Target, a large polyvalent protein associated domain-containing protein from Eubacteriales (possibly one domain of it): MIGRKDILSIPYLKKTAFTGSYEGLRFRFAVVKKEVLPDGEQGKEIQLLEVTAWEGPYGFDATPEEKKQRLEMDFSEEGIQKGIDWLNELWNQEPKRWIAAKSNW

Starting binder, a nanobody: EVQLLESGGGEVQPGGSLRLSCAASGFTLSRASLSWYRQAPGKQREWVSTIASTSYAFYAESVKGRFTISRDNAKNTLYLQMSSLRAEDTAVYYCAASLDFLYVTLSSNGPSYDYWGQGTLVTVKP

The two are predicted to dock like this:
């Protein structure tokens, strides 16, 4: 399974996206900026953690958007762990799907 | 027409339990991302829990271990089982749905869901 040690630290993620794979499941952790429009605040920008999953073997840019699944959450250690848990759940629900994507020759 | 209708709110003593229901019409719950939010008087709306299309559940830290989100696809209904209720859980509870199940948000500050119910009031009395 994917563990916390397999994902880069918060200081690294603030600067660059991180991609990896697990048995055919490809994934990306990236900090994205979103404009938040809560009542009484205008133009405020916040940072969110976006975790993306898709079937291999192709990279993020080569994969069509409709084949990507995304989870968005607060950027924190807790958020990173929620992302890890989500990726492991996606894999555990359909192991044959991901394994088939791993060996696409 | 898409509609979400919450029920099950009411008054309860601290330590008590309630089960909230959110009946959906106009779409199939199994293809949606589903969440509960709450808003206490004078406070911003707060994310409580989300259930993904895979049935995996996420919870805010403040409710983890006390609340359980679930759905019954045959009844097209979302549930929130609340236990060990505290005064700070007093709020209007809203269910929300996004028909884009490829995109899930777990943030009070993230993009809004497409559809919202009108809310059900939960009051935890001292």
């Amino acid at each position: 399974m994917i563990g916390r040690k397999d994902i880069l630290s918060i200081p690294y993620l603030k600067k660059t996206a991180f991609t990896g794979s697990y048995e055919g499941l490809r994934f990306r952790f990236a900090v994205v900026k979103k404009e938040v429009l809560p009542d009484g605040e205008q133009g405020k920008e916040i940072q969110l953690l976006e975790v993306t999953a898709w079937e291999g073997p192709y990279g993020f840019d080569a994969t069509p958007e409709e084949k990507k699944q995304r989870l968005e959450m607060d950027f924190s250690e807790e958020g990173i762990q929620k992302g890890i848990d989500w990726l492991n759940e996606l894999w555990n629900q359909e192991p044959k799907r991901w394994i088939a994507a791993k060996s696409n020759w | 027409e898409v509609q979400l209708l919450e029920s099950g709110g009411g008054e309860v003593q601290p330590g008590g339990s309630l089960r909230l229901s959110c009946a959906a019409s106009g779409f199939t719950l199994s293809r949606a991302s589903l969440s509960w939010y709450r808003q206490a008087p004078g406070k911003q709306r707060e994310w409580v829990s989300t259930i993904a299309s895979t049935s995996y559940a996420f919870y805010a830290e403040s409710v983890k271990g006390r609340f359980t989100i679930s759905r019954d696809n045959a009844k097209n209904t979302l549930y929130l089982q609340m236990s060990s209720l505290r005064a700070e859980d007093t709020a209007v509870y809203y269910c929300a749905a996004s028909l884009d199940f490829l995109y899930v948000t777990l943030s009070s500050n993230g993009p809004s869901y497409d559809y919202w119910g009108q809310g059900t009031l939960v009051t935890v009395k001292p």

The site pairs an exposed strand with a neighbouring helix. Binder residues 102 to 106, in CDR3, form backbone hydrogen bonds with target R70 and E72, while CDR2 rests against the helix carrying target K82, D85, W86 and E89. Numbering is sequential along each chain, not by an antibody scheme. All structures and binding outcomes here are computed, not measured.

Is S108D, at a CDR3 serine with no steady target contact, likely to make the binder stickier? No, it is predicted to be far less sticky, and the edit is dropped. No reliable pose emerges. The added negative charge may be repelled by an acidic surface that includes target D74.

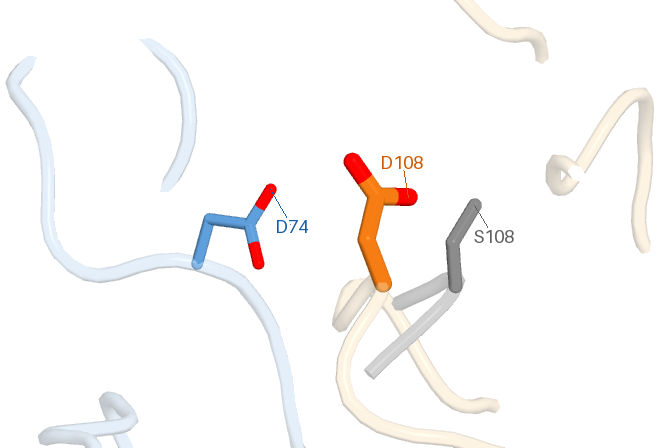
Binder edit S108D overlaid on the earlier pose near target D74, with the old side chain gray, the new one orange and target residues blue. The close-ups each come from a single predicted structure, whose polar contacts are dashed; a bond that most other predictions lack is treated as absent in the text.

What does S107Y do to engagement, given that this CDR3 serine hydrogen-bonds to target D74? Predicted engagement weakens, so serine stays. The variant cannot be placed with confidence, but a bulky ring probably cannot reproduce serine's short-range bond.

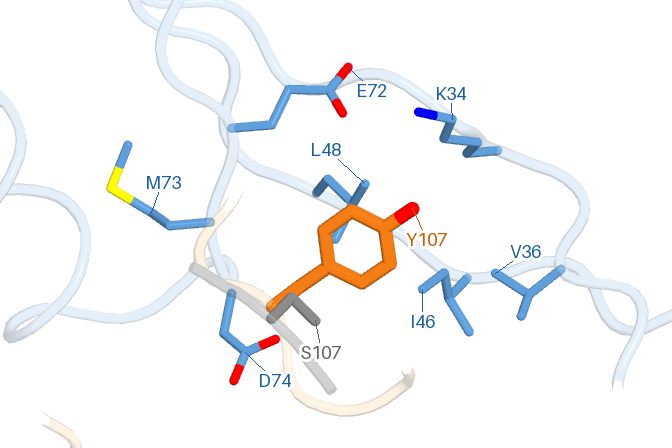
S107Y among target residues including I46, L48 and D74.

Should L102N go forward, when this CDR3 leucine lies against target E66 and Q69 and pairs its backbone with R70? It is optional: modelled binding is about the same, and leucine is retained. Asparagine touches target K68 instead and keeps the backbone bond, which may matter more than the side chain.

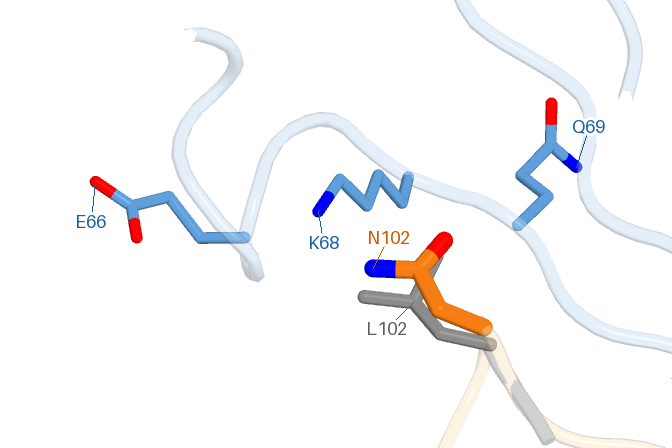
L102N beside target E66, K68 and Q69.

Is the binder likely to be stickier with T105N, which replaces a CDR3 hydrogen-bond partner of target E72? No, predicted binding hardly moves, and threonine stays. Asparagine makes the same bond, so either polar side chain seems to serve, although binder F58 loses contact with target K82.

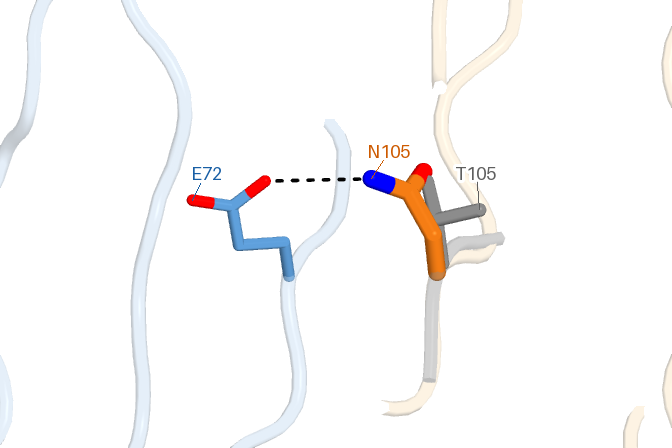
T105N beside target E72.

What follows from F58S, at a CDR2 ring nestled against target L71, K82 and W86? Far weaker engagement is predicted, and the edit is discarded. There is no dependable pose to inspect, but serine is probably too small and polar to cover this patch.

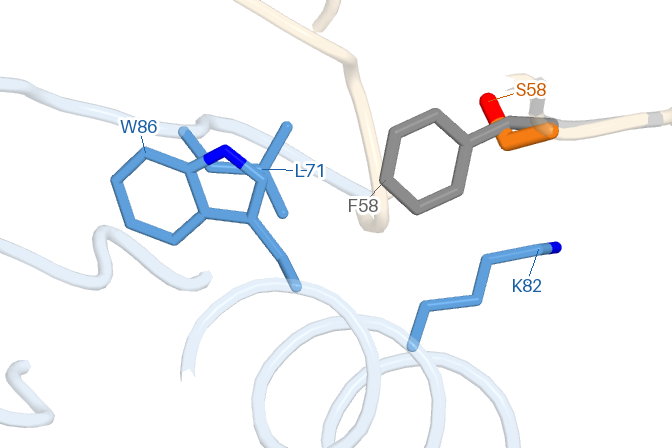
F58S overlaid on the earlier pose, with target L71, K82 and W86.

Does F58Y, which adds a hydroxyl to that same ring, belong in the working design? No, it is expected to undermine binding. The pose again becomes uncertain. The hydroxyl may be costly to bury in largely nonpolar surroundings.

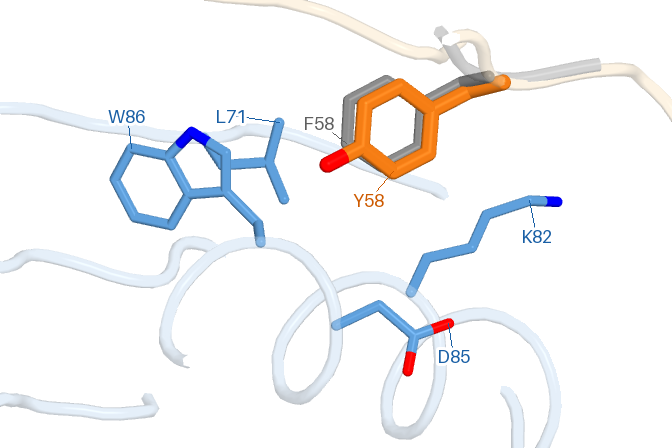
F58Y with target L71, K82, D85 and W86.

Is Y103W likely to tighten binding, where the CDR3 tyrosine hydrogen-bonds to target K34 and E72 and leans on R70 and E72? No, computed binding is roughly unchanged, and tyrosine stays. Tryptophan loses both hydrogen bonds but keeps the packing, and binder P111 gains contact with target E72, perhaps compensating.

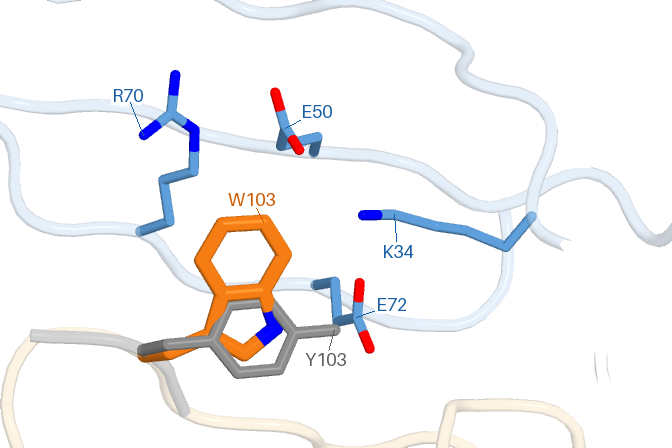
Y103W with target K34, E50, R70 and E72.

How does engagement respond to F58W, which enlarges the ring facing target L71, K82 and W86? No real change is predicted, so phenylalanine remains. Tryptophan touches the same residues, suggesting that this spot accepts a larger aromatic group more readily than a hydroxyl.

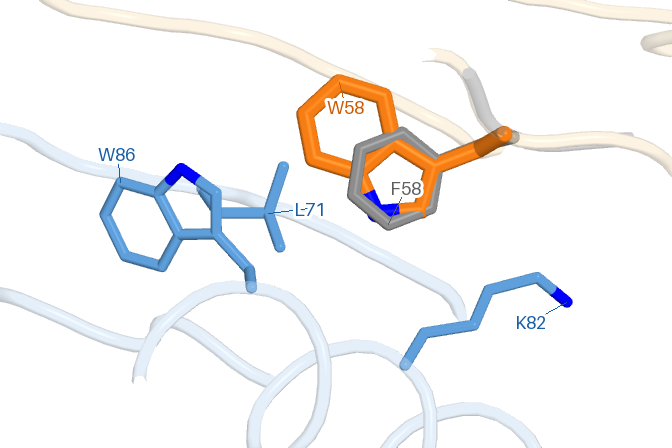
F58W with target L71, K82 and W86.

Should A52F, at a CDR2 alanine with no lasting target contact, go forward? Yes, it gives a large predicted boost and enters the working design. The ring packs against target L71 and W86, probably filling hydrophobic space that alanine leaves empty. Binder T54 now meets target Q93, binder F58 trades target L71 for D85, and binder E61 forms a salt bridge with target K82. Binder L106 loses contact with target M73.

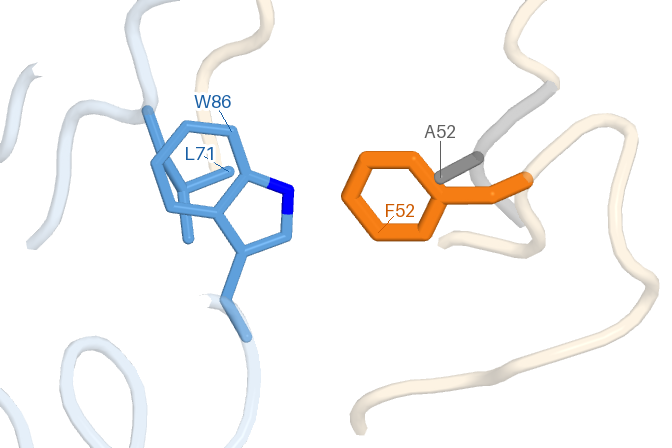
A52F with target L71 and W86.

Is L102N likely to add stickiness in this new setting, where leucine touches target E66 and bonds through its backbone to R70? No, predicted binding is again similar, and leucine stays. Asparagine keeps only the backbone bond, further suggesting that this side chain contributes little.

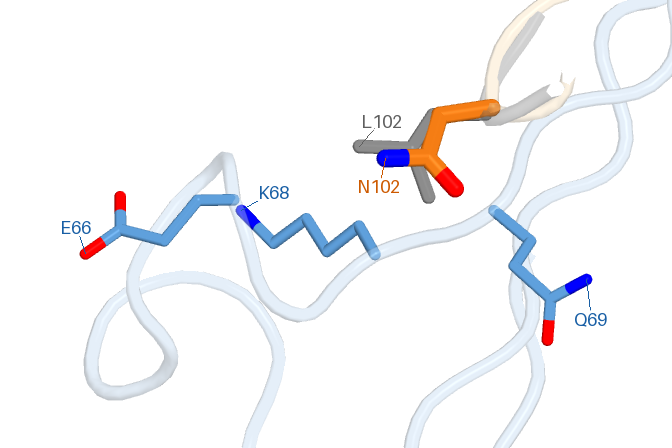
L102N near target E66, K68 and Q69.

What is the consequence of T54S, at the CDR2 threonine resting on target Q93? Modelled engagement holds level, and threonine is kept. Serine hydrogen-bonds to that glutamine, apparently an even exchange for the packing.

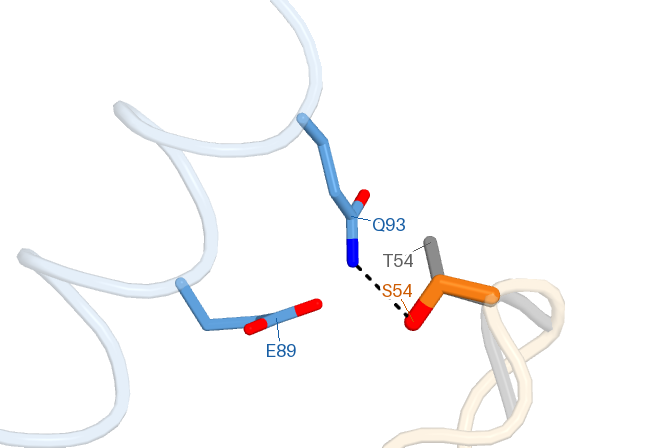
T54S with target E89 and Q93.

Should S108D be adopted in this round, with F52 present and the serine still lacking a steady partner? No, predicted binding falls sharply. Aspartate finds no partner either, and the salt bridge from binder E61 to target K82 disappears. Longer-range repulsion from the acidic site could explain both rounds, though no direct contact shows it.

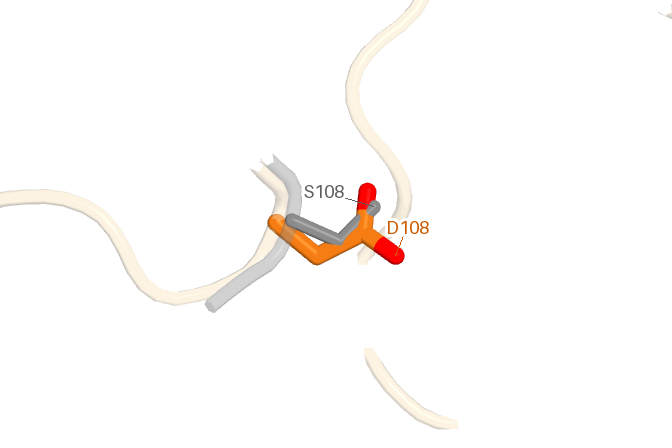
S108D, with no target residue close enough to draw.

Is V104W likely to strengthen the grip, when this CDR3 valine touches target L71 and pairs its backbone with R70 and E72? No, the predicted grip is far weaker, and valine stays. No trustworthy pose results. Tryptophan probably crowds the interface and disrupts the strand pairing.

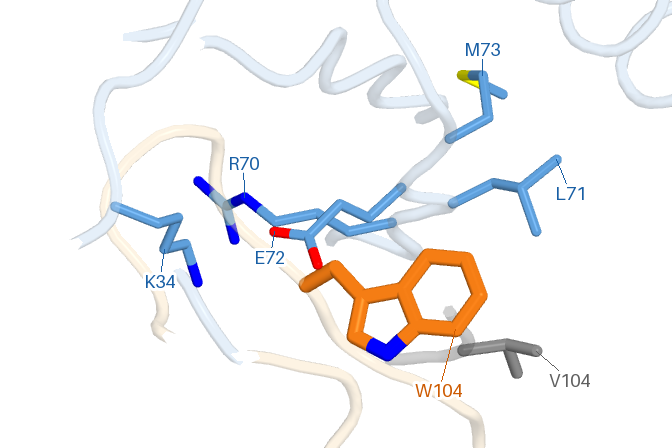
V104W overlaid on the earlier pose, with target residues including R70, L71 and E72.

What does P111L mean for engagement, given that this CDR3 proline only grazes target K34 and E72? Stronger engagement is predicted, and the edit joins A52F in the working design. Leucine makes no steady target contact itself, but binder T105 gains packing with target E72, and binder L106 regains target M73. Removing proline's backbone constraint may let the loop settle more closely.

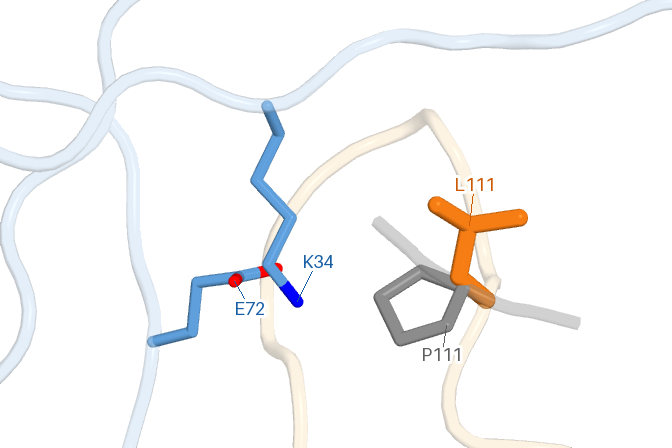
P111L with target K34 and E72.

Should F52Y go forward, adding a hydroxyl to the ring seated on target L71 and W86? No, it greatly undermines modelled binding. Tyrosine hydrogen-bonds to target Q69 and touches W86 and L90, but leaves L71. Binder F58 shifts from target D85 to L71, binder T54 loses target Q93, and binder S108 gains hydrogen bonds to target D74. The new bonds may not repay the cost of burying a hydroxyl and rearranging the packing.

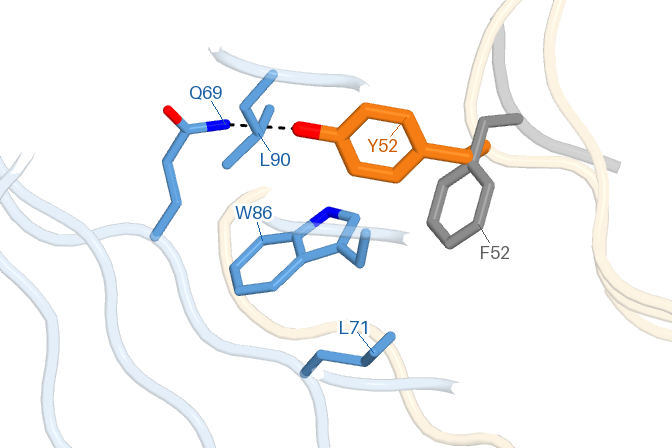
F52Y with target Q69, L71, W86 and L90.

Is F101L, at a CDR3 ring that merely brushes target Q69, likely to make the binder stickier? No, binding is expected to stay much the same, and phenylalanine is retained. Leucine makes the same glancing contact, consistent with a peripheral position.

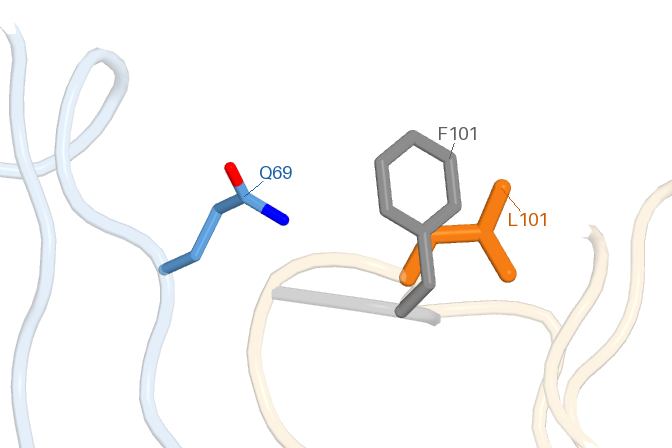
F101L beside target Q69.

What happens to engagement with F58L, now that the ring lies against target K82, D85 and W86? It is predicted to weaken, so the edit is set aside. Leucine only skims target L71 and K82. New hydrogen bonds from binder Y59 to target K82 and binder S108 to target D74 apparently cannot replace the broad aromatic contact.

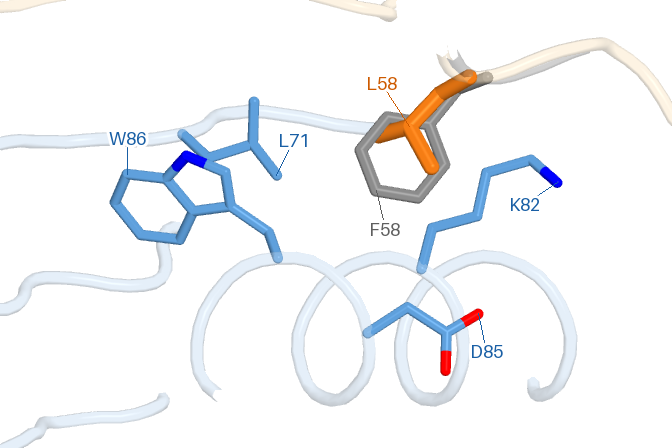
F58L with target L71, K82, D85 and W86.

The best design overall carries A52F and P111L and is predicted to bind far better than the start: EVQLLESGGGEVQPGGSLRLSCAASGFTLSRASLSWYRQAPGKQREWVSTIFSTSYAFYAESVKGRFTISRDNAKNTLYLQMSSLRAEDTAVYYCAASLDFLYVTLSSNGLSYDYWGQGTLVTVKP

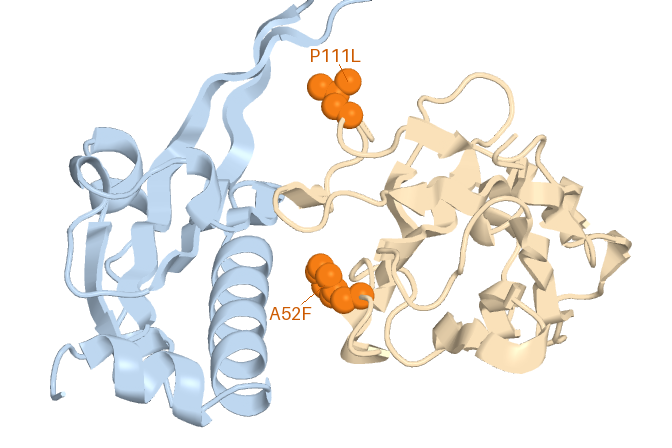
The whole final complex, with the target pale blue, the binder pale orange and side chains that differ from the start as orange spheres.

What does this target want from a binder? The predictions favor aromatic cover from CDR2 over the patch around target L71 and W86. That means phenylalanine at binder position 52 and phenylalanine at 58, where tryptophan does about as well in the starting design. Tyrosine is disfavored at both, as are serine and leucine at 58. Alongside, binder Y56 meets target E89, while framework W47 and E61 engage target K82 through packing and a salt bridge.

They also favor a CDR3 whose backbone pairs with target R70 and E72 through binder positions 102, 104 and 106. In the binder, this goes with compact valine rather than tryptophan at 104, an aromatic at 103, a small hydrogen-bond donor at 105 and leucine rather than proline at 111. Positions 54, 101 and 102 tolerate the edits tried. Serine is preferred to a bulky ring at 107 and to a negative charge at 108. Extra hydrogen bonds do not improve predicted binding when they come at the expense of the aromatic packing.